The target is a bacterial Ig-like domain-containing protein from Pseudomonas.

Target sequence: MSVDKNAVPAITSVKDDQGSEIPNGGATTATSVQLNGLAGAGENVQILDGVVVRGQVVATAAGHWALSLTGLTRAPHSITARGEAGFSPARTFTVIAGK

Starting binder sequence: SEEELERRMERLIKRFEEITEGGGSTEEDIRERERLLKEYARLMEKMENKKEGEALYQIMKDYLEHSRRAREIFKKEEENQ

Computed backbone of the complex, before any changes:
Amino acid sequence: MSVDKNAVPAITSVKDDQGSEIPNGGATTATSVQLNGLAGAGENVQILDGVVVRGQVVATAAGHWALSLTGLTRAPHSITARGEAGFSPARTFTVIAGK
Amino acid sequence: SEEELERRMERLIKRFEEITEGGGSTEEDIRERERLLKEYARLMEKMENKKEGEALYQIMKDYLEHSRRAREIFKKEEENQ
Repeated sequence: MSVDKNAVPAITSVKDDQGSEIPNGGATTATSVQLNGLAGAGENVQILDGVVVRGQVVATAAGHWALSLTGLTRAPHSITARGEAGFSPARTFTVIAGK
Repeated sequence: SEEELERRMERLIKRFEEITEGGGSTEEDIRERERLLKEYARLMEKMENKKEGEALYQIMKDYLEHSRRAREIFKKEEENQ
């Protein structure tokens, strides 16, 4: 399902390196995550961690986008997606040390 | 001027980012970012067009709240070692 360009993008999933969903506010030991979301068909979407742009993607004709983030520090992370209408709600998680 | 306000606000964002990339989880780090966010808000109120400034303000505010929560997680992790 796509959204039009008059709506902010959505972040629909954040998965760890084993393919498991990291819930909003959750913790992970993974230092790489796979982001998936929605935006307008063909829309250019910026992906931020905090205030730092980590990448740009173009949504498909169906309005889907995906981006992998690697090299995540042991820290809190707050991911937003920026489109023409503004910023998505944040998706947050904390990278903690593994056992 | 509007350009001066934008330049000062960008500098605050850069400082906020620098603290965040340095780990960002100490009480001093959280306090300094709170100070930066307050100064950012004061400058943003002077902007003619506030749309992007308000959005970035909210992102920084949410991140700071998440940082406080993460600090509690890290404290509990250390106590359970």

All structures and binding outcomes here are computed predictions, and none has been measured in an experiment.

The first design makes the mutations E17Q+S67A in the binder. E17, on helix 1, lies against target V51 and V52, while S67, on helix 3, only grazes target P76. Predicted binding is about the same, so the starting binder remains the parent sequence. Q17 keeps the contact with target V52 but loses V51, and A67 sits much as the serine did. The charge at position 17 seems to matter little beside these nonpolar residues.

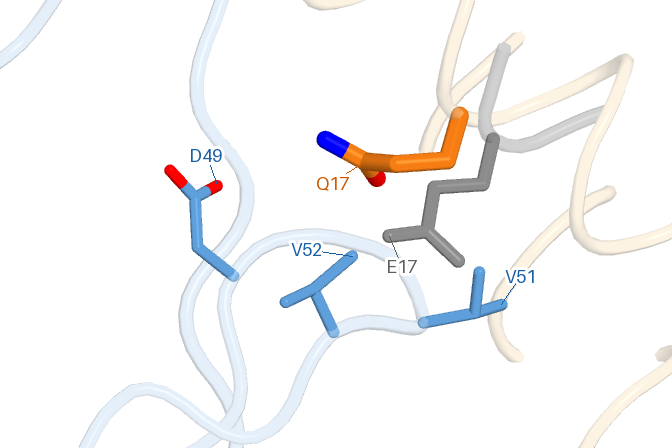
E17Q near target D49, V51 and V52, with the old side chain in gray, the new one in orange and target residues in blue. Dashes in these pictures mark polar contacts in a single prediction; the discussion ignores those that don't recur across predictions.

M47L changes a binder loop residue that has no steady contact with the target. Predicted binding is essentially unchanged, and the mutation is not kept. The variant cannot be placed on the target with confidence, so there is no dependable picture of what the leucine does.

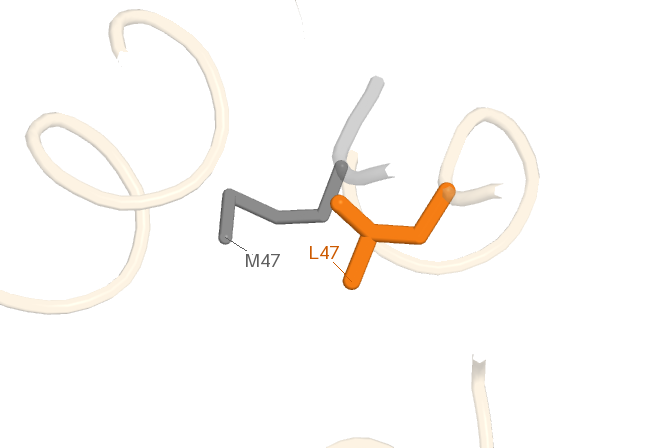
M47L, with no target residue near enough to draw.

I59V shortens a helix 3 side chain that rests on target T80 and F87. It makes little difference to predicted binding, and the parent sequence stays. V59 still reaches target F87 but no longer T80, and binder F74 loses its contact with target I96. A smaller branched hydrophobic residue appears sufficient beside the target's aromatic ring.

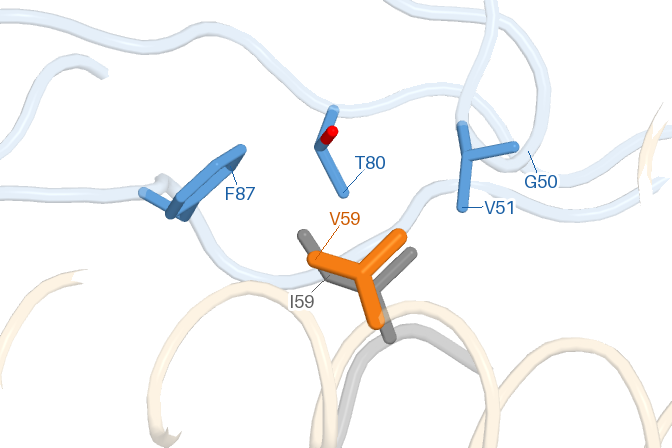
I59V beside target G50, V51, T80 and F87.

In S25A+I73Y, the binder's loop residue S25 starts with no stable target contact, and I73 on helix 3 just brushes target I96. Predicted binding is much stronger, and this design becomes the parent sequence. A25 now sits on target P76, and Y73 spreads over target A27, T94 and I96. Binder F74 trades target I96 for A75 and P76. Broader packing probably explains the gain, though the share of each mutation is unknown.

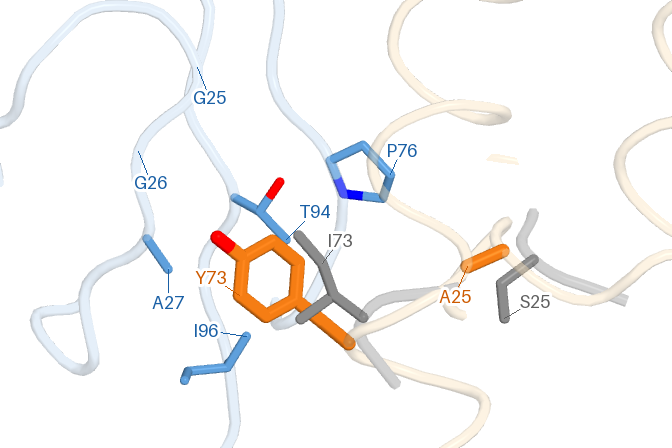
I73Y and S25A with target A27, P76, T94 and I96 among their neighbours.

E77L replaces a helix 3 glutamate that forms a salt bridge with target R74 and a hydrogen bond to the backbone of target A97. The mutation is predicted to weaken binding greatly and is dropped. No reliable bound arrangement emerges. Leucine can make neither polar interaction, which suggests that this particular parent sequence depends on them.

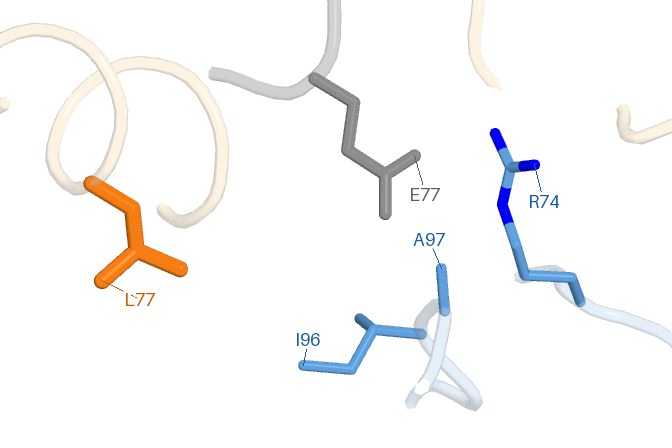
E77L overlaid on the parent's pose, near target R74, I96 and A97.

K61L+D62V+H66N+Y73I falls entirely on helix 3. K61 and D62 have no regular target partners. H66 lies against target P76, H77, T92 and F93 and hydrogen bonds to the backbone of H77 and F93, while Y73 covers target A27, T94 and I96. Predicted binding is stronger, and all four mutations are carried forward.

N66 preserves the backbone hydrogen bonds with a smaller side chain that packs only against target T92. V62 skims target S78, A90 and T92, I73 touches target T94, and L61 stays out of contact. Binder Y63 gains target G50, binder R69 gains target G25, and binder F74 leaves target P76. The compact amide may suit this exposed strand backbone, but its effect cannot be separated from the others.

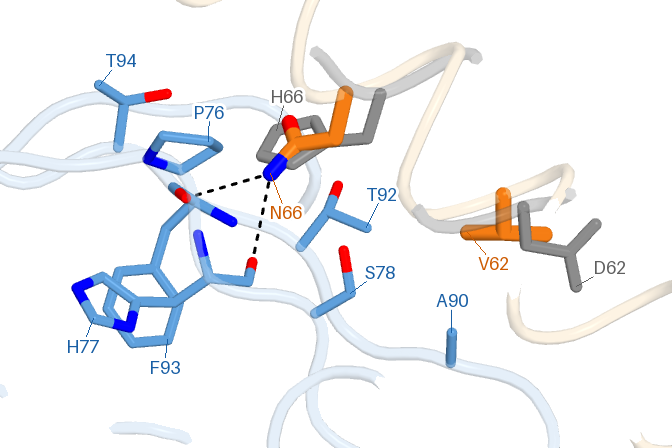
H66N and D62V facing target P76, H77, S78, A90, T92, F93 and T94.

The next design is I13Y+F74D. I13, on helix 1, contacts target V51, and F74, on helix 3, leans on target R74, A75 and T94. Predicted binding is far weaker, and neither mutation is kept. The binder's position becomes uncertain. Aspartate probably cannot replace the ring's packing, even with a target arginine nearby, and tyrosine may crowd target V51. Either could account for the loss.

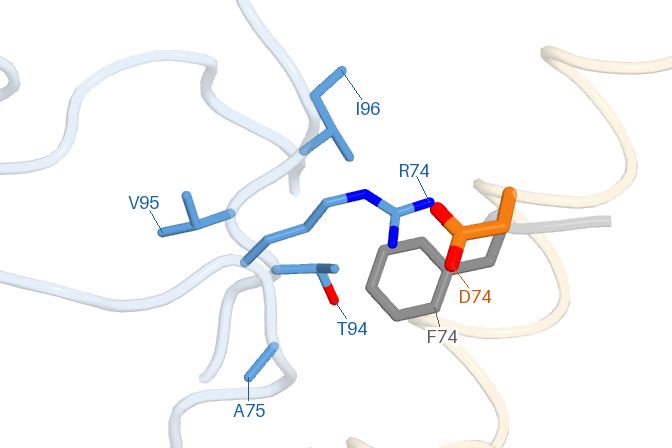
F74D laid onto the parent's pose, with target R74, A75, T94, V95 and I96.

R69S removes a long helix 3 side chain that reaches target G25. This is predicted to weaken binding, so R69 stays. S69 makes no lasting contact with the target. Since nothing else is mutated, the likely cause is that serine is too short to reach that target loop.

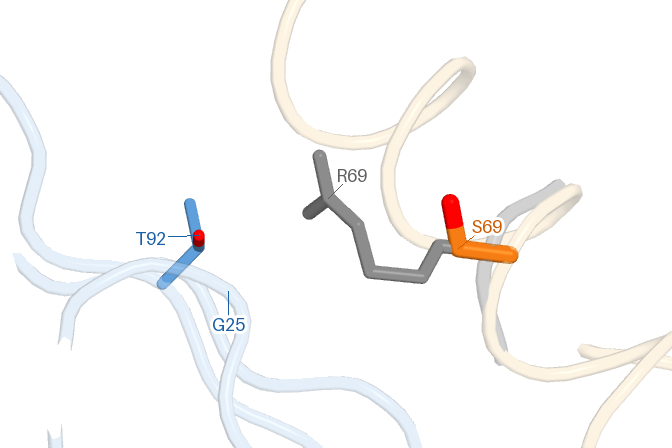
R69S with target G25 and T92.

E77L is now made in the parent sequence that carries K61L+D62V+H66N+Y73I. Here E77 pairs with target R74, hydrogen bonds to the backbone of target A97 and rests on target I96. Predicted binding is stronger, and L77 joins the parent sequence. The leucine retains only the contact with target I96, a reasonable hydrophobic match. The same mutation was strongly unfavorable earlier, so its effect depends on the rest of helix 3, in a way the contacts do not explain.

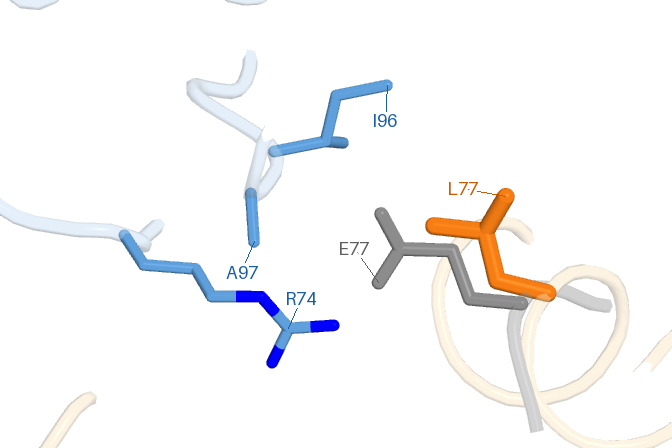
E77L beside target R74, I96 and A97.

E17D+A70L+I73R+F74G spans helices 1 and 3. In the parent sequence, E17 touches target V51 and V52, and A70 sits on target P76 and T94. I73 lightly meets target A27, T94 and I96, and F74 contacts target R74, T94 and I96. Together the mutations are predicted to weaken binding sharply, and they are discarded. No trustworthy complex is obtained. Leucine may overfill the space at 70, while glycine removes the ring at 74 and favors a helix poorly, but no single cause is isolated.

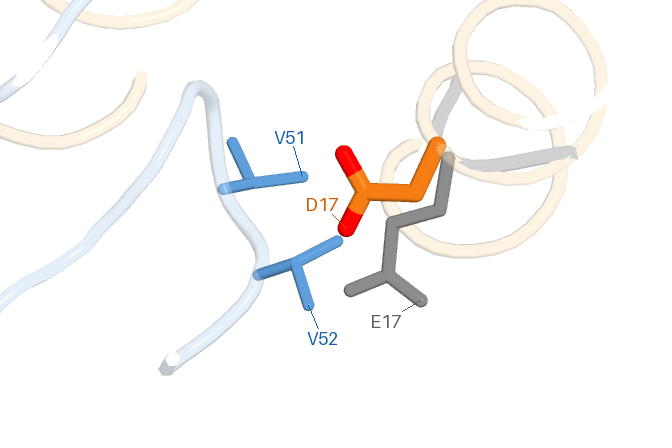
E17D superimposed on the parent's pose, next to target V51 and V52.

N66M+S67V+R69Q+A70S alters the middle of helix 3. N66 hydrogen bonds to the backbone of target H77 and F93 and touches T92. S67 grazes target P76, R69 meets target G25, and A70 lies on target P76 and T94. Predicted binding is much weaker, leaving the parent sequence as it is. The new contacts cannot be assigned reliably. A methionine side chain cannot reproduce the amide's hydrogen bonds, which is one plausible cause among several.

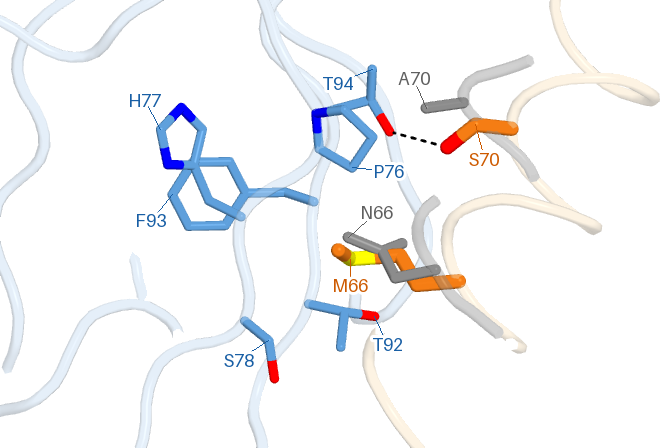
N66M and A70S with target P76, H77, S78, T92, F93 and T94.

R33Q changes a helix 2 residue with no consistent target contact. The mutation is predicted to strengthen binding and is adopted. Q33 also stays clear of the target, but the interface shifts. Binder E21 gains target V52 and binder A25 regains target P76, while binder Y63 loses target G50, H77 and its hydrogen bond to the P76 backbone. An indirect effect on how the helices sit is possible, although the contacts give no clear reason for the gain.

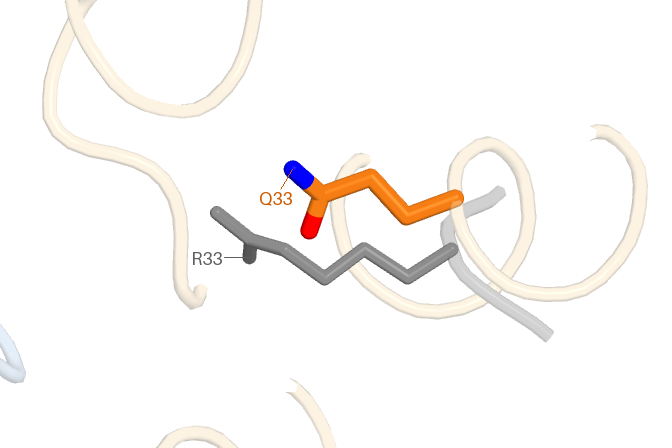
R33Q, with no target residue within drawing range.

A55M+I59L+V62N+F74Y runs along helix 3. A55 contacts target F87, I59 contacts target G50 and F87, V62 skims target S78, A90 and T92, and F74 rests on target T94. Predicted binding is weaker, and the design is set aside.

M55 keeps target F87, L59 meets target T80 and F87, and N62 brushes target S78 and A90. Y74 packs against target T94 and I96 and hydrogen bonds to the backbone of target A75 and V95. Binder Y63 and N66 both gain interactions with target P76, but binder M60 loses target V51. That lost hydrophobic contact may outweigh the new hydrogen bonds, whose polar groups must first give up water.

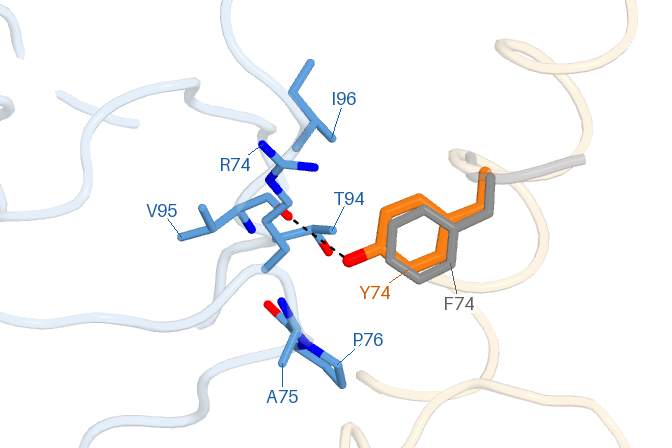
F74Y among target R74, A75, P76, T94, V95 and I96.

In E6K+I13V+V62D+S67A, E6 on helix 1 has no steady target partner, and I13 lies on target V51. V62 lightly touches target S78, A90 and T92, as S67 does target P76. The combination is predicted to weaken binding and is not carried forward. V13 and A67 keep the old contacts, K6 makes none, and D62 settles against target A90. S67A was tolerated earlier alongside E17Q, so a charge at 62 or less bulk at 13 seems a likelier cause, but the contacts do not decide it.

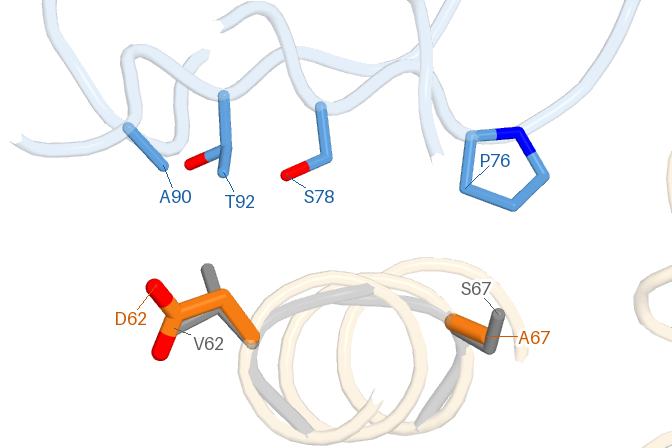
V62D and S67A near target P76, S78, A90 and T92.

E17Q+V62S+N66I+L77Y comes next. E17 contacts target V51 and V52, V62 grazes target S78, A90 and T92, and L77 rests on target I96. N66 touches target T92 and hydrogen bonds to the backbone of H77 and F93. Predicted binding is far weaker, so the parent sequence stands.

Q17, S62 and Y77 keep the same partners. I66 packs against target G25, P76, T92 and F93 but makes no hydrogen bonds to them, and binder M60 loses target V51. The simplest inference is that added packing at 66 cannot make up for leaving the target's backbone groups unpaired.

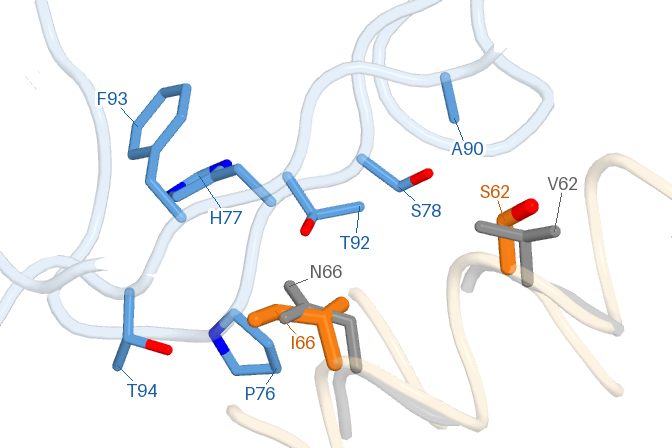
N66I and V62S opposite target P76, H77, S78, A90, T92, F93 and T94.

R35E+E48F+N66F+S67A includes two binder residues without regular target contacts, R35 on helix 2 and E48 in a loop. N66 bonds to the backbone of target H77 and F93, and S67 just reaches target P76. This design is predicted to weaken binding by a wide margin and is dropped. Its placement on the target is unreliable. Phenylalanine, like methionine and isoleucine, lacks the polar groups that histidine and asparagine offer at 66, though the other mutations may contribute.

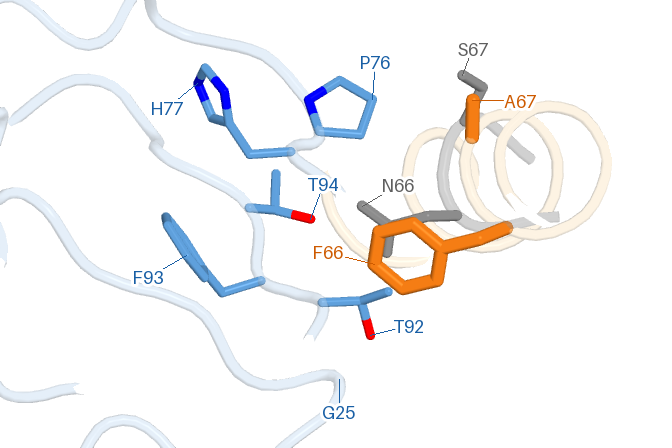
N66F and S67A with target G25, P76, H77, T92, F93 and T94.

L37I swaps a helix 2 leucine, which makes no stable contact with the target, for its isomer. Predicted binding is much weaker, and L37 is retained. The complex is no longer confidently modelled, and interface contacts offer no explanation. Isoleucine branches closer to the backbone, so it may disturb the helix or the binder's internal packing.

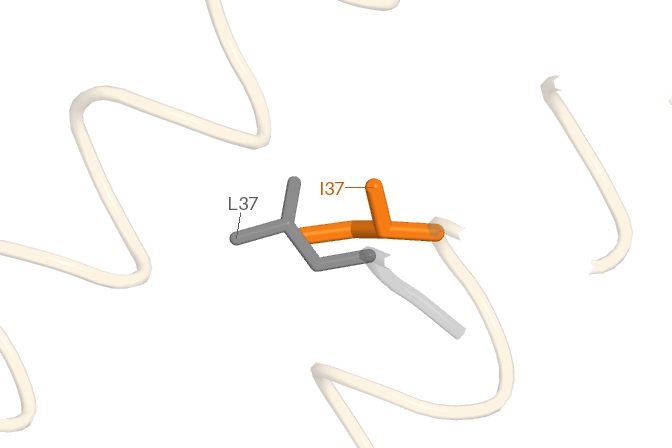
L37I, with no target residue close enough to appear.

In I13Q+L56R+M60I+I73F, binder I13 and M60 both start against target V51. L56 has a glancing contact with target F87, as I73 has with target A27, T94 and I96. The mutations are predicted to weaken binding greatly, and none is kept. No dependable binding mode is found. Changing I13 and M60 together may disrupt the hydrophobic cover of target V51, and arginine at 56 may be unwelcome near target R82.

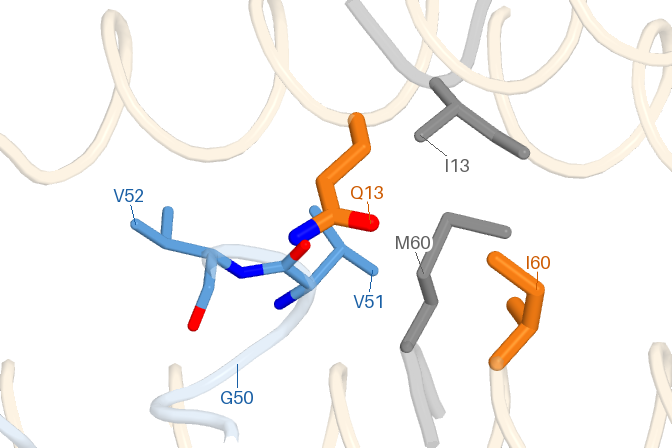
I13Q and M60I overlaid on the parent's pose, by target G50, V51 and V52.

The best design overall is the parent sequence established by R33Q. It differs from the start by S25A+R33Q+K61L+D62V+H66N+E77L, with position 73 back to isoleucine. Its predicted binding is much stronger than that of the starting binder, and its interface is modelled with confidence.

Final binder sequence: SEEELERRMERLIKRFEEITEGGGATEEDIREQERLLKEYARLMEKMENKKEGEALYQIMLVYLENSRRAREIFKKLEENQ

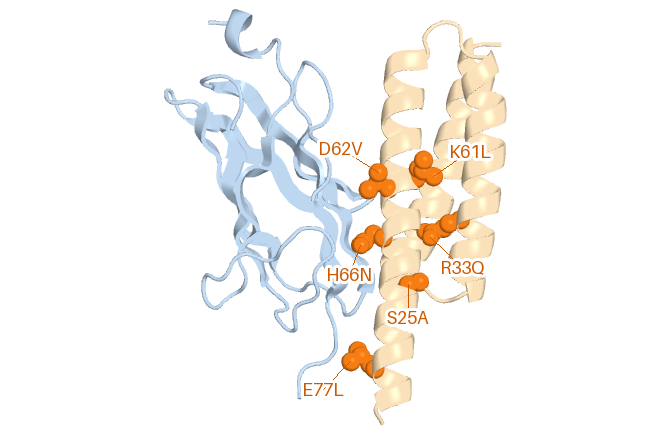
The whole final complex, with the target in pale blue, the binder in pale orange and side chains that differ from the start as orange spheres.

The predictions favor a binder that lays helix 3 across the target's strands, with mostly nonpolar contacts around a polar anchor at position 66. That side chain should hydrogen bond to the backbone of target H77 and F93, as asparagine and histidine do. Every design with a hydrophobic residue there has far weaker predicted binding, although each also carries other mutations.

On one side of this anchor, binder A55 and I59 cover target F87, with valine tolerated at 59, and binder E52 forms a salt bridge with target R82. Hydrophobic I13 and M60 of the binder meet target V51, while its E17 and E21 lie on target V52 and its Y63 on target S78. On the other side, the favored design has small alanines at 25 and 70 against target P76, a long arginine at 69 reaching target G25, and phenylalanine at 74 on target T94. Leucine at 77, against target I96, is favored only once the other helix 3 mutations are present.

The predictions argue against serine at 69 and, less directly because the mutations come in combinations, against losing the ring at 74 or putting polar residues at 13 and 62. Extra contacts alone do not ensure stronger predicted binding. Helix 2 also matters from outside the interface, where the predictions favor glutamine at 33 and leucine over isoleucine at 37.